# Side-chain replacements in a minibinder against the TOC75-3 POTRA domain

The target was a POTRA domain of Arabidopsis thaliana TOC75-3, the protein import channel of the chloroplast outer envelope. The site lay across a helix and the neighbouring strands, with an adjoining loop.

Target sequence: DITQLVIQFQDKLGNVVEGNTQVPVVRRELPKQLRQGYVFNIEAGKKALSNINSLGLFSNIEVNPRPDEKNEGGIIVEIKLKEL

Starting minibinder, 67 residues: MSESEKARRELEEIYKEVMRRVKSKKKRKKAKRKYKKILKNFKKYVKSGDKAGYFESMRDIFALLQI

In silico complex, binder last:
């Protein structure tokens, strides 16, 4: 189950930056199934990728699910974005 | 068991979708290699419960979708 969703902007070297894109712009492209309390599934990630790509704002989009060490069985979904 | 089989079917459908879209011989070879790696890591997860392999496989699936 998803316990946290993280939207992270990165520069070309992979460093975390604040980015110029407003976070709500990206967040509204996510299906509701990518919210806290939902079971993570590939289809939701695929839809998010398609929607975010359609914005035309990013050179790279990475969907990185990882274990939530603080909540056993929990999944943190990181969406890592490199702006154009 | 059924969750594992569902995941395997989803992966296969994704691979088919990618191969229908990708025309370059170079990109198709890359997609095949990535697909095989994902299957290998998924098999390790099913056999031994290797959670690291599961998450690596999920990340790689999303990379496969973007080839």
């Amino acid at each position: 189950d998803i316990t946290q969703l993280v939207i992270q902007f990165q520069d070309k070297l992979g460093n975390v930056v604040e980015g110029n894109t407003q976070v709500p712009v990206v967040r509204r492209e996510l299906p509701k199934q990518l919210r806290q309390g939902y079971v993570f599934n590939i289809e939701a990630g695929k839809k998010a990728l398609s929607n975010i790509n359609s914005l035309g704002l990013f050179s790279n989009i990475e969907v990185n699910p990882r274990p939530d060490e603080k909540n056993e069985g929990g999944i943190i979904v990181e969406i890592k974005l490199k702006e154009l | 068991m059924s969750e594992s089989e569902k995941a395997r079917r989803e992966l296969e459908e994704i691979y088919k979708e990618v191969m229908r879209r990708v025309k370059s011989k170079k990109k198709r070879k890359k997609a095949k290699r990535k697909y095989k790696k994902i299957l290998k890591n998924f098999k390790k997860y099913v056999k031994s419960g290797d959670k690291a392999g599961y998450f690596e496989s999920m990340r790689d699936i999303f990379a496969l979708l973007q080839i």

The target helix supplied I42, G45, K46 and L49, a strand ran from S59 to P67, and F40 and I75 lay nearby. The binder set its third helix against this surface, with its first helix alongside. All structures and outcomes here were computed, so experiments might show something different.

## Trial 1: F55Y

Binder F55, in helix 3, rested on target P65, R66, P67 and I75. The F55Y variant was predicted to bind about as well as the baseline, the starting design, and was not kept. Tyrosine touched target F40, P65 and I75, suggesting that either aromatic ring suited this patch.

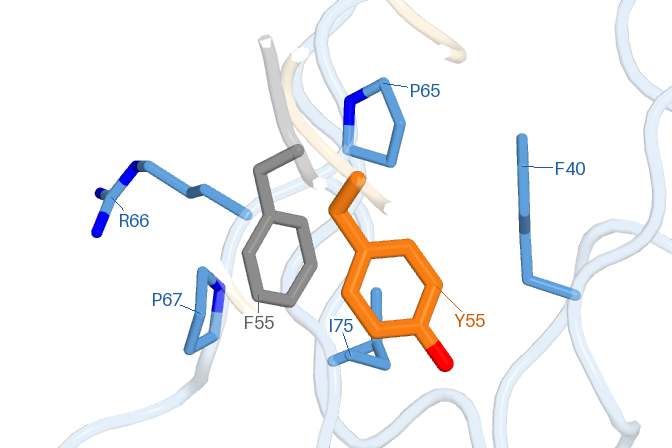
F55Y beside target F40, P65, R66, P67 and I75, with the old side chain gray, the new one orange and target residues blue. These views use one predicted model apiece and draw its polar contacts as dashes; the description keeps to bonds found in a majority of the models.

## Trial 2: I61M and L65E

In binder helix 3, I61 lay against target I42, and L65 against target K46 and L49. With both replacements, modelled binding appeared diminished, and the baseline stood. No reliable pose emerged. A carboxylate near target L49 may have been costly, but the methionine could also have been responsible.

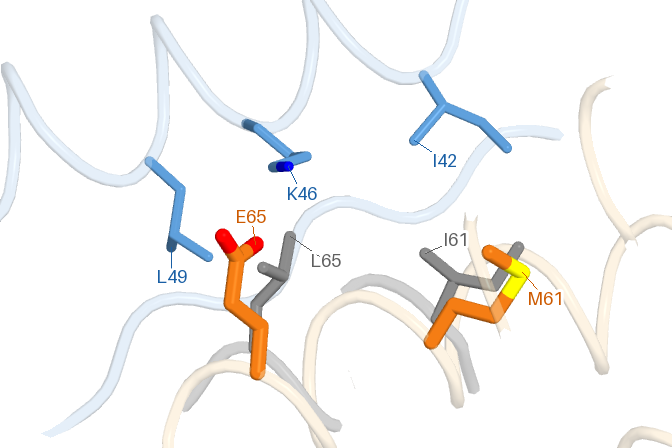
I61M and L65E with target I42, K46 and L49.

## Trial 3: S48T, G53A and F62Y

Binder S48 (helix 2) and G53 (helix 3) made no lasting target contact, whereas F62 covered target F40, G45, L49 and V63. For these replacements, predicted binding was steady, and none was kept. Tyrosine hydrogen-bonded to the backbone of target I42 but left L49, and binder E17 lost its salt bridge to target K46. Gains and losses may have cancelled.

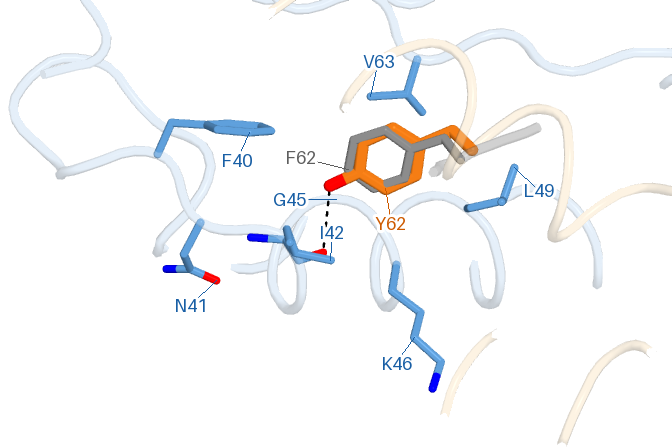
F62Y among target F40, I42, G45, K46, L49 and V63.

## Trial 4: F62I and L65Y

Binder F62 sat between the target's helix and strand, and L65 touched target K46 and L49. With both replacements applied, expected binding was maintained, leaving the baseline unchanged. Isoleucine still reached target G45, L49 and V63, while tyrosine held only K46. Binder position 62 apparently did not need an aromatic ring.

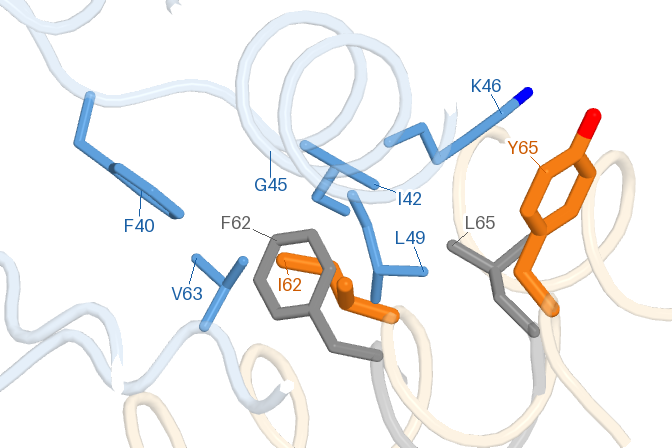
F62I and L65Y with target F40, G45, K46, L49 and V63.

## Trial 5: E10M and E17Y

In binder helix 1, E10 leaned on target I42 and E17 paired with target K46. The variant was predicted to bind more weakly than the baseline and was dropped. Its placement was uncertain, so contacts could not explain the result, though removing acidic groups near a target lysine may have contributed.

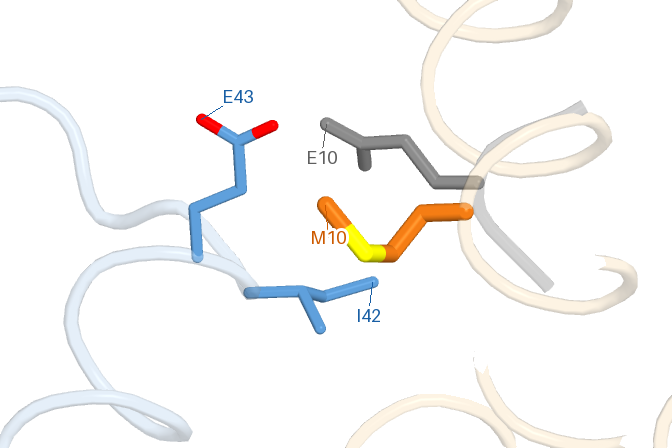
E10M near target I42 and E43.

## Trial 6: R59F and L65Y

Binder R59, in helix 3, grazed the target strand from E62 to P65, while L65 met target K46 and L49. This variant was predicted to bind less avidly than the baseline, which stayed. It had no dependable pose. Since L65Y had been tolerated in trial 4, suspicion fell on R59F, which removed a positive charge near target E62.

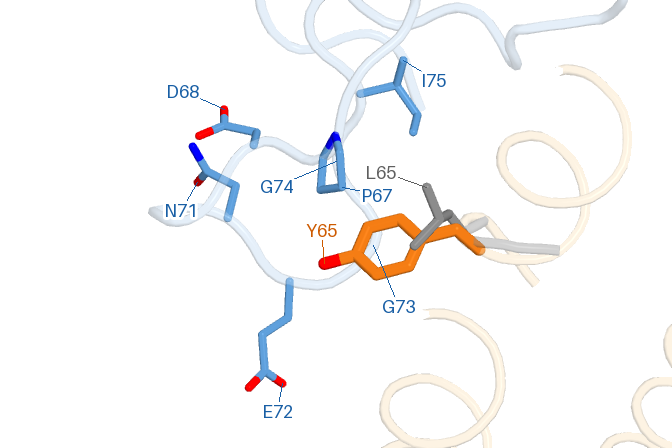
L65Y, with the old binder superposed on the new pose, near target P67, D68, N71, E72 and I75.

## Trial 7: E10Q and A63Q

Binder E10 touched target I42, and A63, in helix 3, had no consistent partner. In the presence of both glutamines, modelled binding appeared greatly enhanced, and this design became the baseline.

The contacts did little to explain so large a gain. Binder Q10 stayed on target I42, Q63 had no steady contact, and binder L11 took over from binder I61 against I42. Neutralising position 10 may have eased repulsion from target E43, but neither replacement was tested alone.

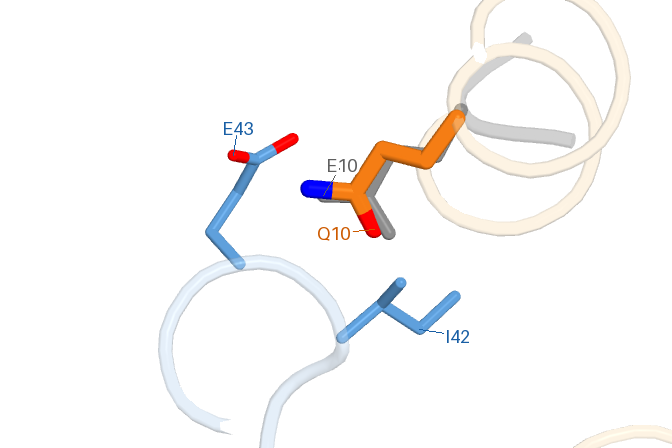
E10Q beside target I42 and E43.

## Trial 8: S48A and F62L

Binder S48 had no steady target partner, and F62 now contacted target F40, I42, G45 and V63. For this pair, predicted binding was higher, and both were carried forward. Leucine settled against target G45, K46, L49 and V63, while binder A52, F55 and R59 picked up target P67, F40 and E62, respectively. The smaller side chain may have let helix 3 seat better, although alanine could also have stabilised helix 2.

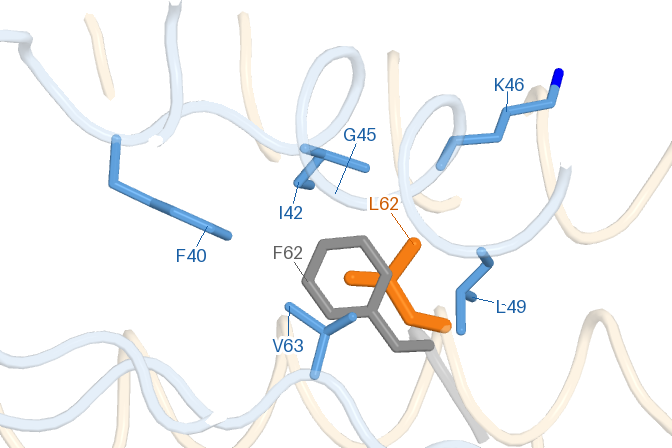
F62L among target F40, I42, G45, K46, L49 and V63.

## Trial 9: K51N and L65Y

Binder K51, early in helix 3, brushed target P67, and L65 lay on target K46. With both replacements applied, computed binding was maintained, and neither was adopted. Each new residue kept its predecessor's partner, so the larger ring at binder position 65 seemed to add little.

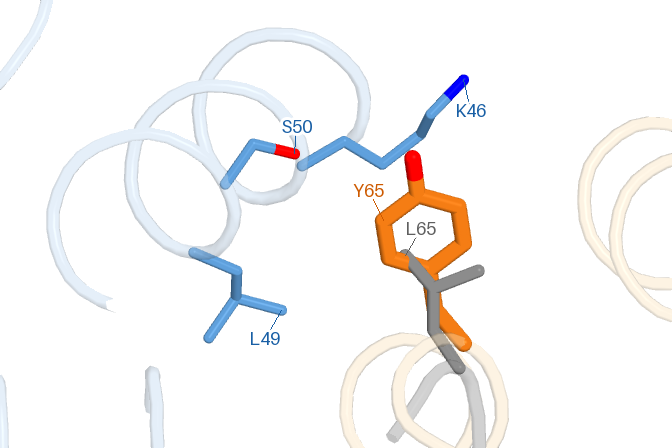
L65Y beside target K46, L49 and S50.

## Trial 10: R59F and L62N

Binder R59 rested on target E62 and N64, and L62 on target G45, K46, L49 and V63. This binder was predicted to bind far more weakly than the baseline and was discarded. It could not be placed reliably. A polar amide probably suited the largely nonpolar seat of L62 poorly, compounding any cost of losing the arginine.

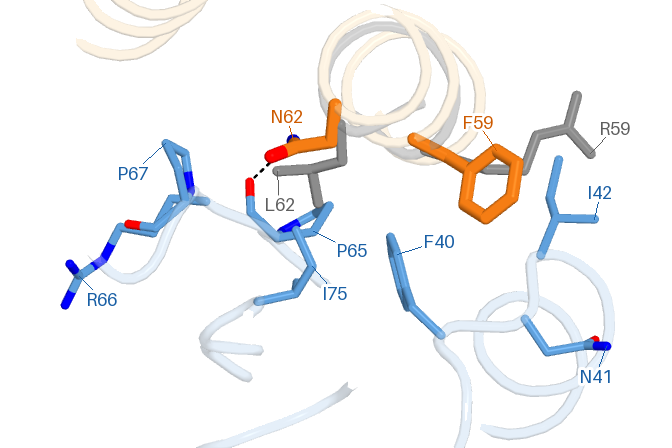
L62N and R59F, with the old binder superposed on the new pose, near target F40, I42, P65, P67 and I75.

## Trial 11: Q10L and L65D

Binder Q10 touched target I42, and L65 touched target K46. The variant was expected to bind about as well as the baseline and was set aside. Leucine reached target I42 and K46, and aspartate formed a salt bridge with K46. Binder E17 lost its own bridge to that lysine, so one ion pair may simply have replaced another.

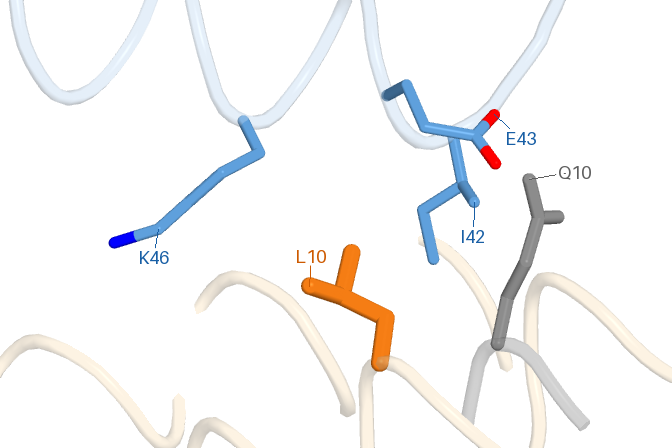
Q10L with target I42, E43 and K46.

## Trial 12: M58H

Binder M58, in helix 3, lay over target F40 and I42. In the presence of histidine, modelled binding appeared unaffected, and the baseline kept methionine. The imidazole met the same residues, suggesting that a somewhat polar ring could cover this patch equally well.

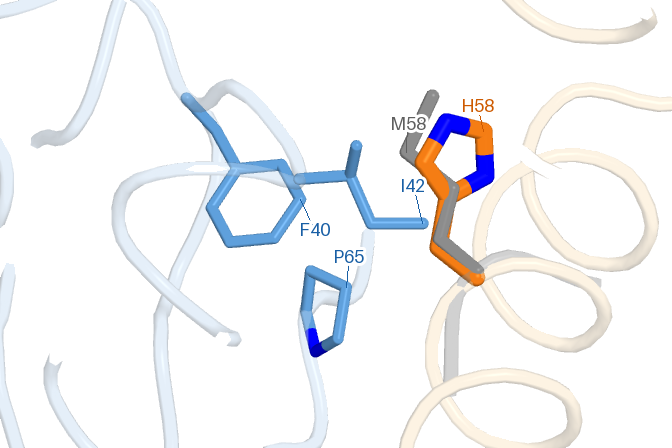
M58H with target F40, I42 and P65.

## Trial 13: L11M

Binder L11, in helix 1, by now only skimmed target I42. For L11M, predicted binding was slightly higher, and the replacement joined the baseline. Methionine touched I42 just as lightly, leaving the small gain unexplained.

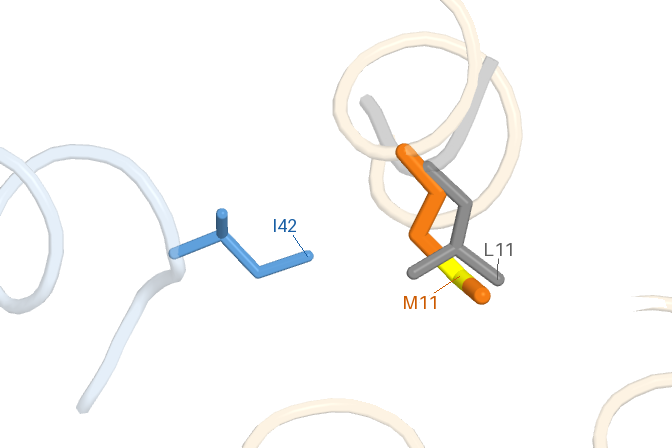
L11M near target I42.

## Trial 14: A52K, M58H and Q66M

Along binder helix 3, A52 touched target P67, M58 covered target F40 and I42, and Q66 lay against target I61, hydrogen-bonding to its backbone. With all three replacements applied, predicted binding was enhanced, and they were carried forward.

Binder K52 and H58 kept the old partners, while M66 lay on target L49 and N60. Binder Q63 took over the hydrogen bond to target I61, and M11 engaged target I42. The design may thus have gained nonpolar contact without giving up the backbone bond. M58H alone had been neutral, but the credit could not be assigned to any single replacement.

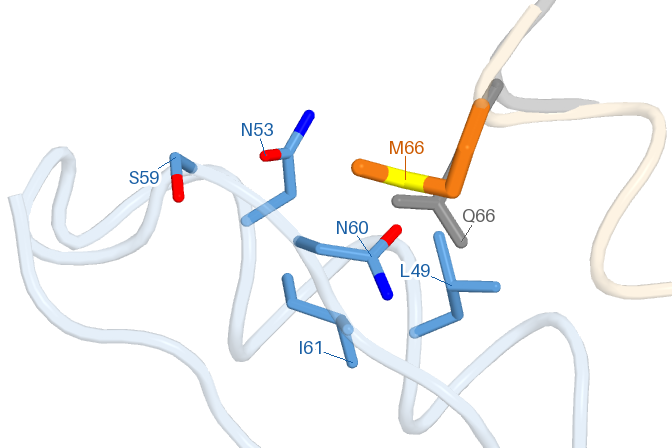
Q66M with target L49, N53, S59, N60 and I61.

## Trial 15: S24D, K51L and F55Y

Binder S24, in a loop, had no regular target contact. Binder K51 grazed target P67, and F55 sat on target F40, P65 and I75. The variant was predicted to bind about as well as the baseline and was not kept. Leucine made fuller contact with P67, to no evident benefit, and tyrosine preserved the phenylalanine's partners.

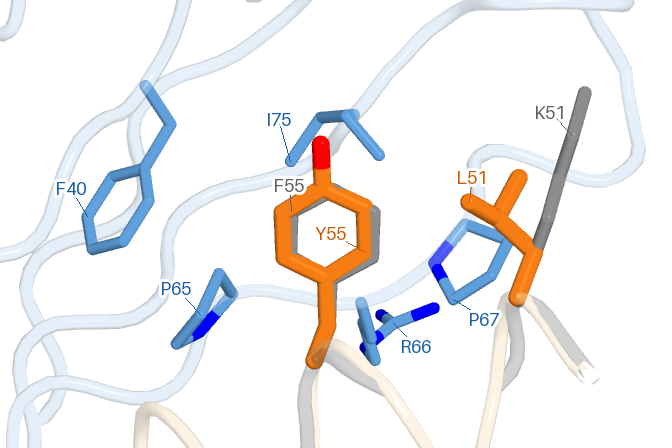
F55Y and K51L with target F40, P65, R66, P67 and I75.

## Trial 16: E13D and K30L

Neither binder E13 (helix 1) nor K30 (helix 2) touched the target consistently. With both replaced, computed binding appeared unaffected, and the baseline stood. Aspartate came near the like charge of target E43, apparently at little cost, and leucine found no steady partner.

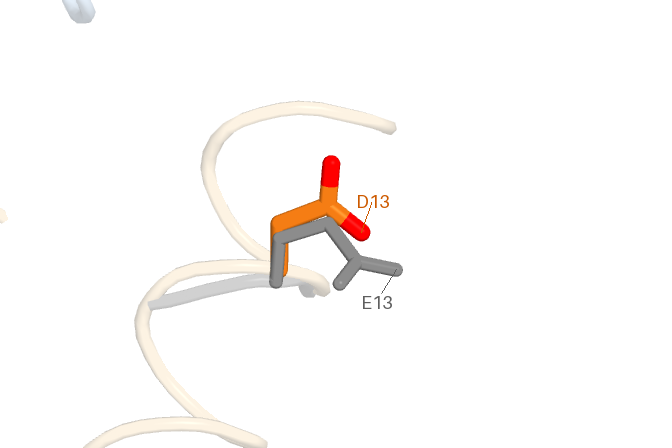
E13D on the binder, with no target residue close enough to be drawn.

## Trial 17: F55V and H58L

Binder F55 spanned target F40, P65 and I75, and H58 covered target F40 and I42. For this pair, predicted binding was far lower, and both were rejected. Leucine kept the histidine's partners, but valine reached only target P65 and R66, and binder Q63 lost a hydrogen bond to target N60. Loss of the ring at position 55 was the likelier cause, since valine is short and a poorer helix former, though it was not tested alone.

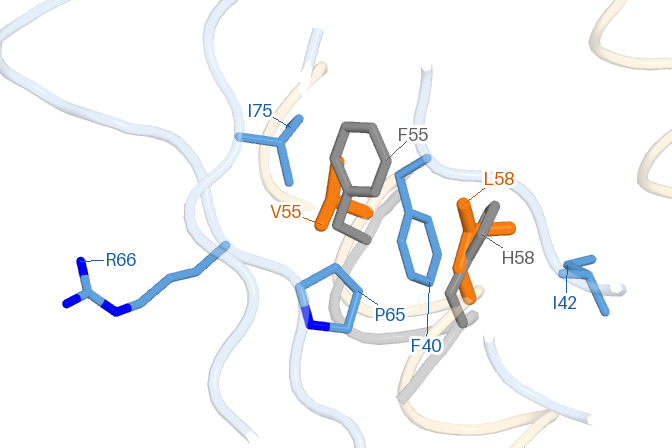
F55V and H58L with target F40, I42, P65, R66 and I75.

## The final design

The best design came from trial 14 and carried E10Q, L11M, S48A, A52K, M58H, F62L, A63Q and Q66M. It was predicted to bind far better than the start, with a confidently modelled interface.

Final sequence: MSESEKARRQMEEIYKEVMRRVKSKKKRKKAKRKYKKILKNFKKYVKAGDKKGYFESHRDILQLLMI

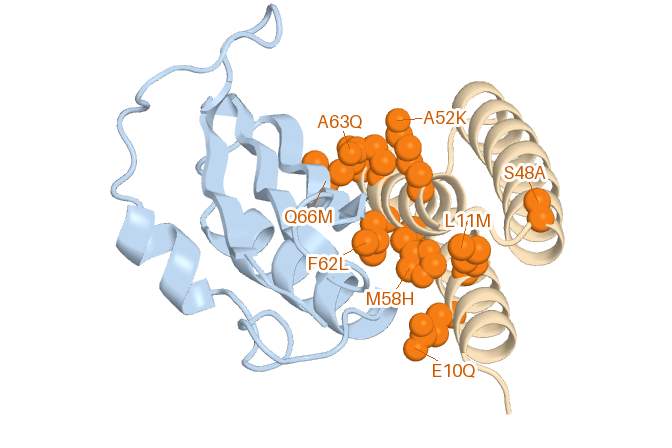
The final complex, with the target pale blue, the binder pale orange and side chains that differ from the start as orange spheres.

## What this target wants from a binder

The predictions favoured an interface carried by binder helix 3. Position 55 suited an aromatic ring, phenylalanine or tyrosine, over target F40, P65 and I75. Position 58 accepted methionine or histidine against target F40 and I42. Position 62 suited a hydrophobic side chain between target G45 and V63, with leucine in the best design. Along the target strand, the favoured combination placed binder R59 against target E62 and N64, Q63 in hydrogen bonds with target N60 and the I61 backbone, and M66 on target L49 and N60.

In binder helix 1, the predictions favoured an uncharged position 10, glutamine or leucine, near target I42 and E43, and slightly preferred methionine at 11. Binder E17 paired with target K46, although some variants lost that bridge without a net cost. Binder position 65 was permissive, taking leucine, tyrosine or aspartate beside the same lysine.

The predictions disfavoured variants that put valine at binder position 55, asparagine at 62 or phenylalanine at 59, as well as I61M with L65E and E10M with E17Y. All of these losses came from paired replacements, so the blame on any one residue remained an inference.